Nanobody swaps against an Amycolatopsis polyketide cyclase family protein

The target, a polyketide cyclase / dehydrase and lipid transport protein from an unclassified Amycolatopsis, possibly one domain of it: MLAEAAGVVPRPPDEVFERLRGWLTAGGHPMRMDVDADRGFVAVQGGWWYRGEYRVTADPAGSRVEHRVVNAAEWGRWGVPLANRFFLGYREKVAAGFAGLLRELGGPE

The starting nanobody: QVQLQESGGGLVQAGDSLRLSCAASGRTSNINIMGWFRQAPGKEREFVAASSDGTLYADSVKGRFTISRNNAKNTVYLQMNSLKPEDTAVYYCVAIVLLDPLGGGPPWFYDYWGQGTQVTVSS

Predicted starting complex, target first:
Amino acid sequence: MLAEAAGVVPRPPDEVFERLRGWLTAGGHPMRMDVDADRGFVAVQGGWWYRGEYRVTADPAGSRVEHRVVNAAEWGRWGVPLANRFFLGYREKVAAGFAGLLRELGGPE
Amino acid sequence: QVQLQESGGGLVQAGDSLRLSCAASGRTSNINIMGWFRQAPGKEREFVAASSDGTLYADSVKGRFTISRNNAKNTVYLQMNSLKPEDTAVYYCVAIVLLDPLGGGPPWFYDYWGQGTQVTVSS
């Protein structure tokens, strides 16, 4: 696991999950999407190593959204974590971007 | 969209040097990492070297190979010295782009690959 973030959105889980899927689809890049709607799970995956996983579950204040960045490489795996260290502040960028995403998921329609 | 074109491969003898080049074209302004992988017959593709604001090498090539980058030409080079028969492989260039899917979410990574250039080192 290369990075993770989590937070709470004050909207029902089904609504948050559909808004999240819409946001991921609007990216305009031909990444593979893996969806397990029954478990509130969606992931996007690049051609080599990048996998961004999201999970939406119920929370007393609405929905809990979890995000993980995972190394999914089937080959060349050992080089990927070191290549990602070239991006100074990567974990901070994930956290900041995720906070922005949570505001989008919880914002007005 | 990024296209990568490798060049500089060939047949050499053990102990020789070669220099590979990889030129990027298309939407190159967002390329964060350029690098090299290689694939020997019957083996998985393996990491060789990468360049961004620093460099990284596989242990098997450290001290013998040098990656360098010309950002003005969007070109990365791999200087391969003291070549060994076990360096025989197809060498692939890779470019890694940090994508922001909506300009406000967690960043994504996307990878572009060249078609490869053959390096053959005879004993």

The site was rich in aromatic side chains. The binder's CDR3 lay across target W23, M31, Y50 and a helix bearing Y90, K93, V94, G97, F98 and L101. CDR1, CDR2 and the framework met loops carrying target W48, W78, L82, F86 and F87. Numbering is sequential along each chain, not by an antibody scheme.

All structures, and every verdict on whether binding rose, fell or held, came from computation rather than measurement. Each trial made swaps in the best binder so far, the parent, and was compared with it.

Trial 1 made I96S/L102R in CDR3, and predicted binding was much stronger. S96 still lay against target W48, and its hydroxyl added a hydrogen bond to W49 that isoleucine could not offer. L102 had rested on target W23 and A26, whereas R102 only grazed W23. The pose shifted, bringing binder I33 and A50 onto target W48. The hydrogen bond plausibly helped, though neither swap was tested alone. This became the parent.

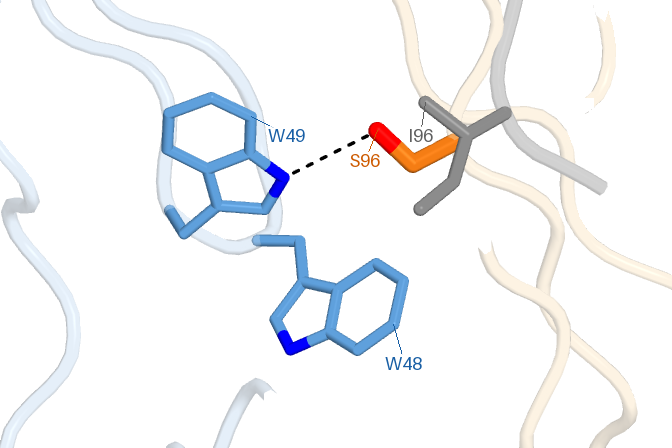
I96S beside target W48 and W49, with the old side chain gray, the new one orange and target residues blue. In every panel, a dashed line is a polar contact in that particular model; some don't hold up in repeat predictions, and the text doesn't count them.

Trial 2, D53Y/G105N, gave a poorer predicted binder. In CDR2, D53 had formed a salt bridge with target R85 and a hydrogen bond to its backbone. The uncharged tyrosine lost both and lay on target F86 and L88. N105 in CDR3 settled against target W23, which glycine had merely brushed. The lost polar bonds were a possible cause.

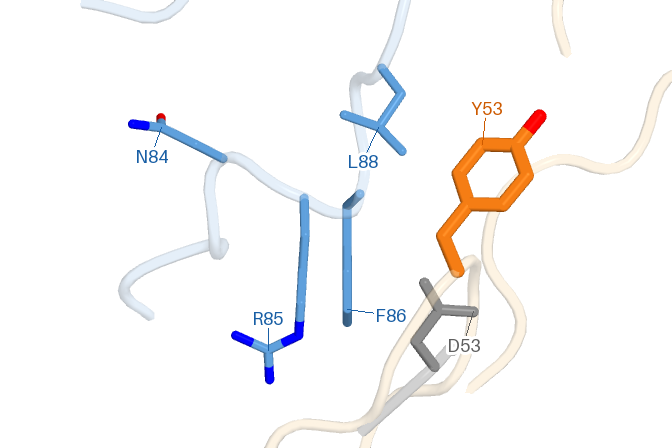
D53Y with target N84, R85, F86 and L88.

With S52V/D53E in trial 3, the modelled interface deteriorated. S52 had hydrogen-bonded to target N84 and the backbone of P81, while valine, lacking a hydroxyl, only skimmed L82. E53 kept the charge but hardly reached target R85. This part of CDR2 seemed to need short polar groups, precisely placed.

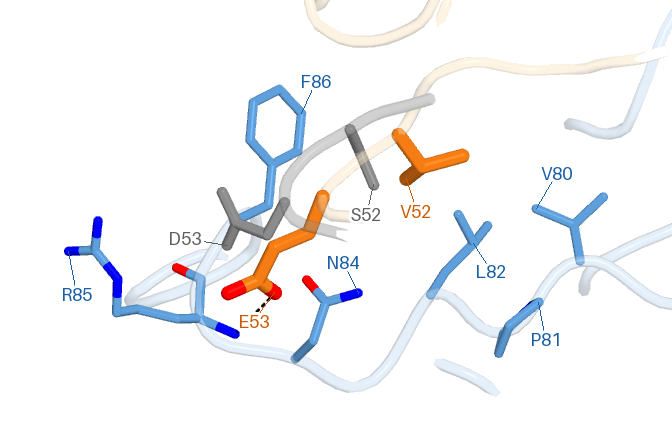
S52V and D53E with target P81, L82, N84 and R85.

Trial 4 introduced S29F/G54S, which was predicted to be advantageous. Position 29 in CDR1 made no lasting target contact before or after, and S54 in CDR2 added only a light touch on target A83. Binder W108 meanwhile left target W23 and L24. The contacts did not explain the gain. Both swaps were carried forward.

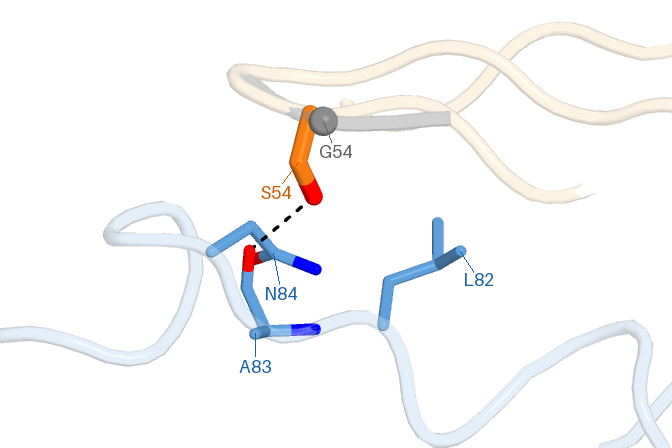
G54S near target L82, A83 and N84.

S54T/Y110W, in trial 5, was predicted to be severely damaging. In the parent, S54 had grazed target A83, and Y110 in CDR3 had rested on target H29 and M31. The variant could not be placed on the target with confidence, so its contacts were unknown. Either larger side chain might have been hard to accommodate.

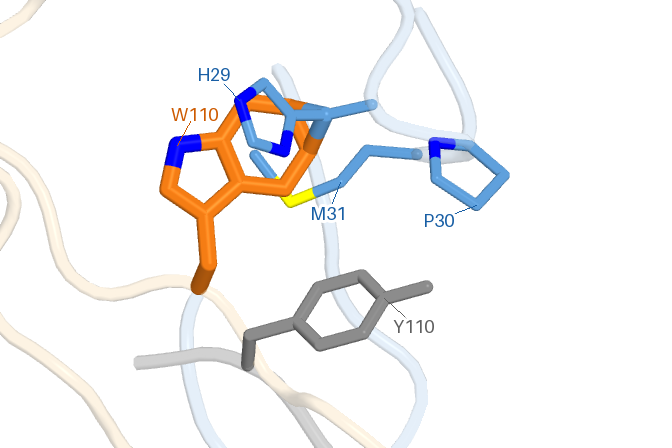
Y110W with target H29, P30 and M31.

Trial 6 tried S52P/P106A, and predicted binding was much weaker. P52 kept contact with target F86 but lost serine's hydrogen bond to N84, and neighbouring D53 let go of target N84 and R85. In CDR3, P106 had nestled among target W23, H67, V94, G97, F98 and L101. Alanine exchanged all that for a backbone hydrogen bond with G97. Two separate patches were thus disturbed together.

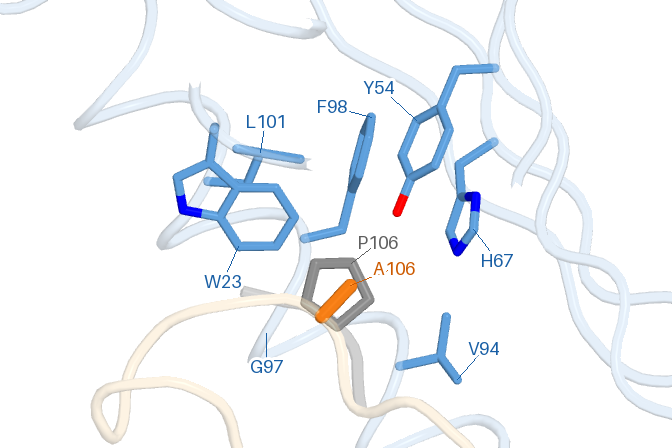
P106A among target W23, H67, V94, G97, F98 and L101.

In trial 7, P107F made a far poorer predicted binder. This CDR3 proline had sat on K93 and V94 of the target helix. Phenylalanine lay on K93 and G97 instead, with a backbone hydrogen bond to Y90, and several CDR1, CDR2 and framework contacts were lost. Proline's compact, rigid ring probably suited the loop's fit against the helix.

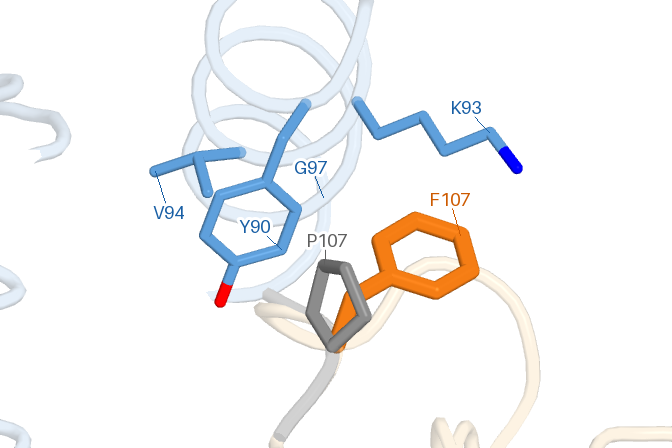
P107F with target Y90, K93, V94 and G97.

Trial 8 made A50L in CDR2, and the modelled interface deteriorated. Alanine had fitted against target W48, but leucine only brushed W48, V80 and L82, and binder F47 and L56 came off target G79. The larger side chain may have held the surfaces apart.

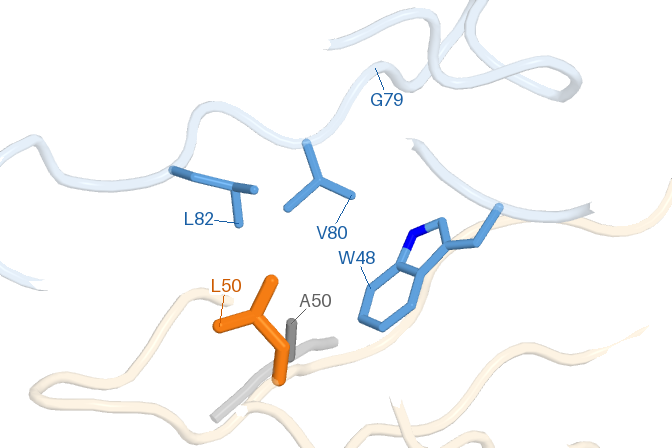
A50L with target W48, G79, V80 and L82.

I33W in CDR1, trial 9, weakened predicted binding. Tryptophan met the same target residues as isoleucine, W48 and F86, but the pose shifted. Binder L99 gained target P30 and M31, while framework F47 lost target W78 and G79. The extra bulk apparently displaced the binder from that loop.

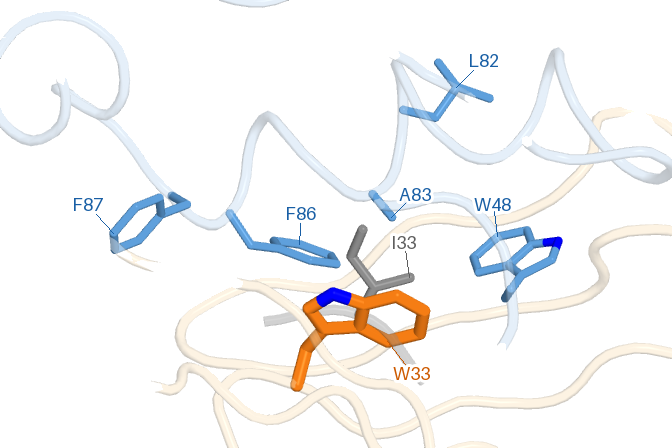
I33W with target W48, F86 and F87.

Trial 10 tested P106V, which was predicted to be tolerated. Valine kept proline's contacts with target W23, G97, F98 and L101, though not H67 or V94, suggesting that a similarly sized nonpolar group could serve. Binder D53 lost its hold on target N84 and R85, so that loss was not always costly. The parent was retained.

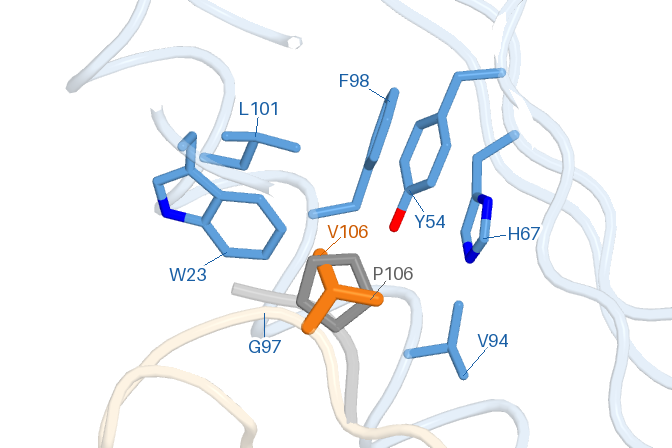
P106V among target W23, G97, F98 and L101.

Trial 11 made P106A alone, and predicted binding was weaker. Alanine again gave up proline's packing for a backbone hydrogen bond with target G97. Compared with valine, a methyl group seemed too small for this hydrophobic hollow. The drop was less than in trial 6, implying that S52P had added harm there.

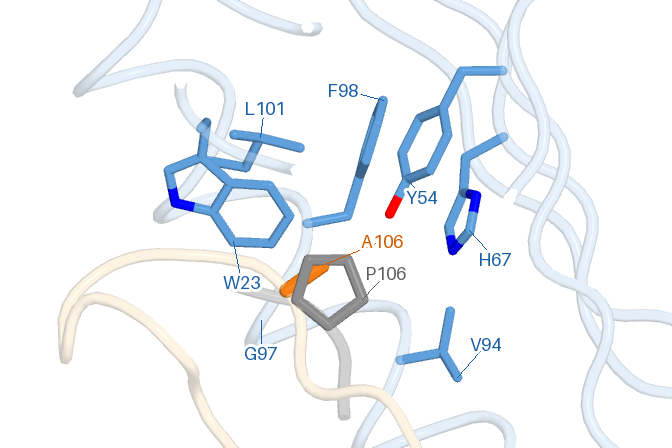
P106A with target W23, G97, F98 and L101.

After I31L/N32V in trial 12, predicted binding was essentially unchanged. In CDR1, L31 grazed target F86 as isoleucine had, and V32 lay on that ring as asparagine had. The contact evidently did not need an amide. The swaps were not kept.

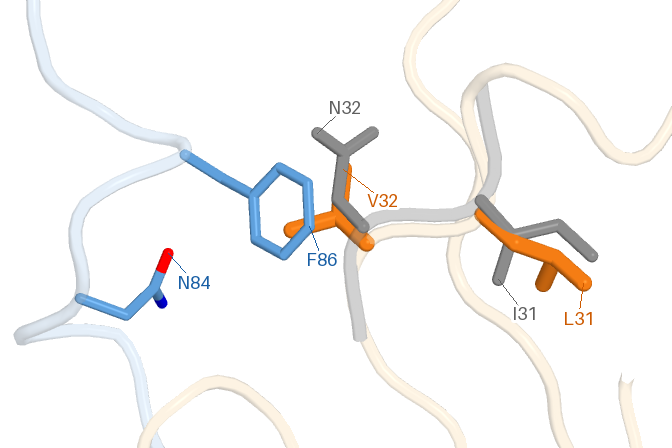
I31L and N32V near target N84 and F86.

Trial 13 combined I33E/D111E, and the modelled interface deteriorated sharply. E33 stayed on target W48, exchanged F86 for V80 and hydrogen-bonded to N84. In CDR3, E111 kept aspartate's hydrogen bonds to the target backbone at G47 and W48 and added one at W49, but binder S96 lost its bond to W49. That loss, or the cost of putting a charge among nonpolar residues at position 33, may have outweighed the new bonds.

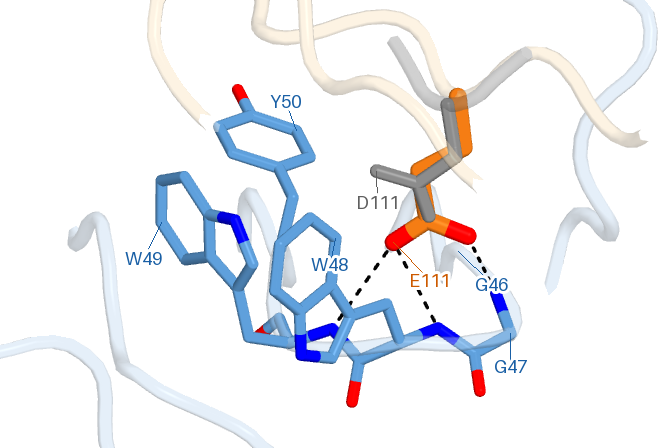
D111E along target G46, G47, W48 and W49.

L98D/Y110T in CDR3, trial 14, gave a much poorer predicted binder. D98 traded leucine's packing on target Y90 for a salt bridge with K93. T110 scarcely reached target M31, where tyrosine had covered both H29 and M31, and the pose shifted. The salt bridge apparently could not replace the two lost patches of packing.

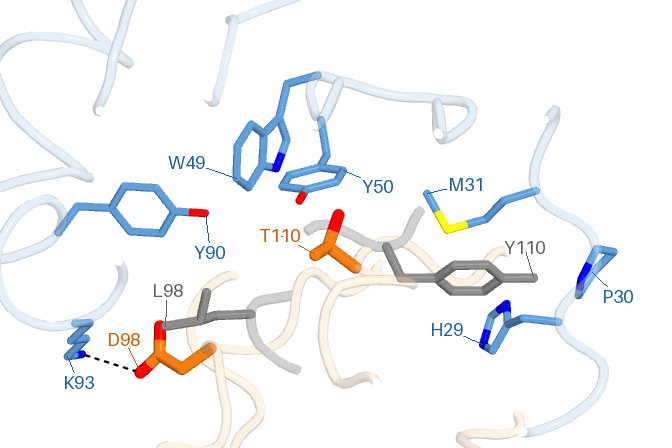
L98D and Y110T with target H29, M31, Y90 and K93.

In trial 15, S52R/S54P was predicted to be damaging. R52 touched target F86 but lost serine's hydrogen bond to N84, and P54 lay on target P81 where serine had skimmed A83. Binder D53 lost its bond to the backbone of target R85. Either swap could have unsettled CDR2.

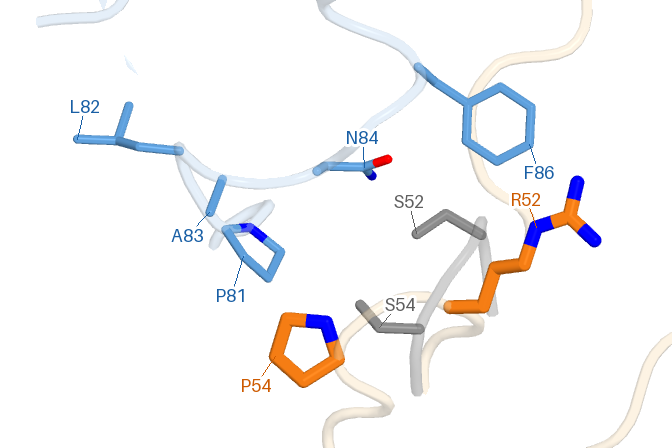
S52R and S54P with target P81, A83, N84 and F86.

With W108V in trial 16, the modelled interface improved. This CDR3 tryptophan had lain on target M31, V44 and Y50, and valine kept M31 and Y50 without adding a contact. The smaller side chain may have fitted with less strain, although the contacts alone did not show why. This became the parent.

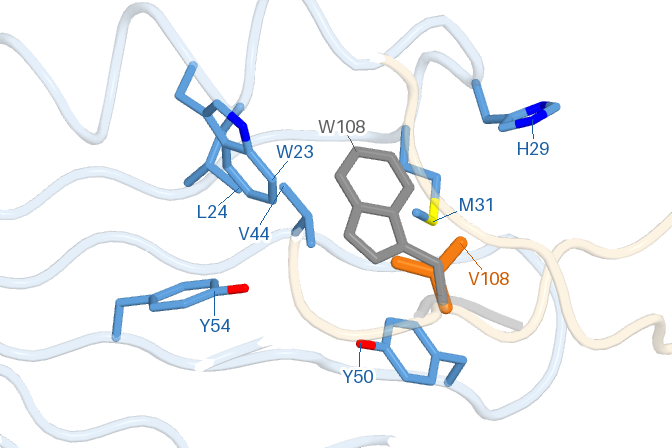
W108V with target M31, V44 and Y50.

Trial 17 made A50E/V108A, and predicted binding fell steeply. The binder adopted a different pose. E50 found no stable partner, whereas alanine had sat against target W48 and P81, and A108 kept target Y50 but lost M31. A charge at a snug nonpolar spot, too little bulk at 108, or both could have been responsible.

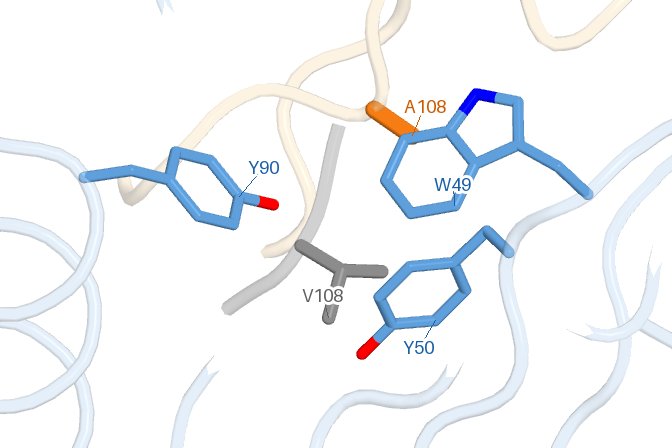
V108A with target W49, Y50 and Y90, the old binder laid onto the new pose.

S52M, in trial 18, produced a poorer predicted binder. Serine had hydrogen-bonded to the backbone of target P81 and touched N84, while methionine lay on W78 and F86 instead. Binder I33, F37 and F47 also lost contacts along this target loop. This single swap supported a need for serine's small size and hydroxyl, consistent with the valine, proline and arginine variants.

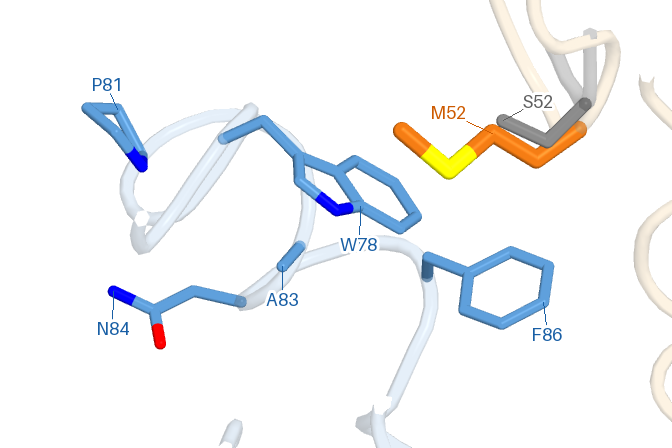
S52M with target W78, P81, N84 and F86.

The best design came from trial 16 and carried S29F/G54S/I96S/L102R/W108V. Its modelled interface was confident, and its predicted binding was much stronger than that of the starting nanobody.

Its sequence: QVQLQESGGGLVQAGDSLRLSCAASGRTFNINIMGWFRQAPGKEREFVAASSDSTLYADSVKGRFTISRNNAKNTVYLQMNSLKPEDTAVYYCVASVLLDPRGGGPPVFYDYWGQGTQVTVSS

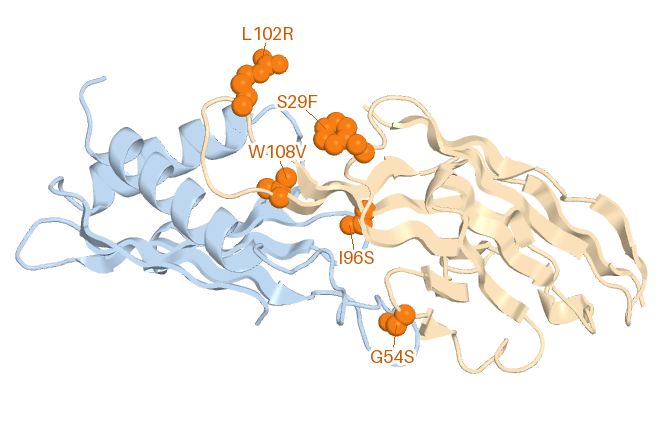
The whole final complex, with the target pale blue, the binder pale orange and side chains that differ from the start as orange spheres.

Against this target, the predictions favored a CDR3 with compact nonpolar side chains: proline or valine at 106 among target G97, F98 and L101, proline at 107 on K93 and V94, and valine rather than tryptophan at 108 on M31 and Y50. Binder L98 and F109 on target Y90, and Y110 on H29 and M31, extended that surface, though F109 was never varied and the other two changed only in pairs. Around target W48 and W49, the favored arrangement was I33 and a small A50 for packing, with S96 and D111 supplying hydrogen bonds. The target loop from P81 to R85 was best served by short polar residues, S52 and probably D53.

The predictions disfavored extra bulk at binder positions 33, 50, 52 and 107, and alanine at 106. Pairs that put an acidic residue at 33, 50 or 98 also fared badly, and a new hydrogen bond or salt bridge did not rescue designs that gave up close nonpolar packing.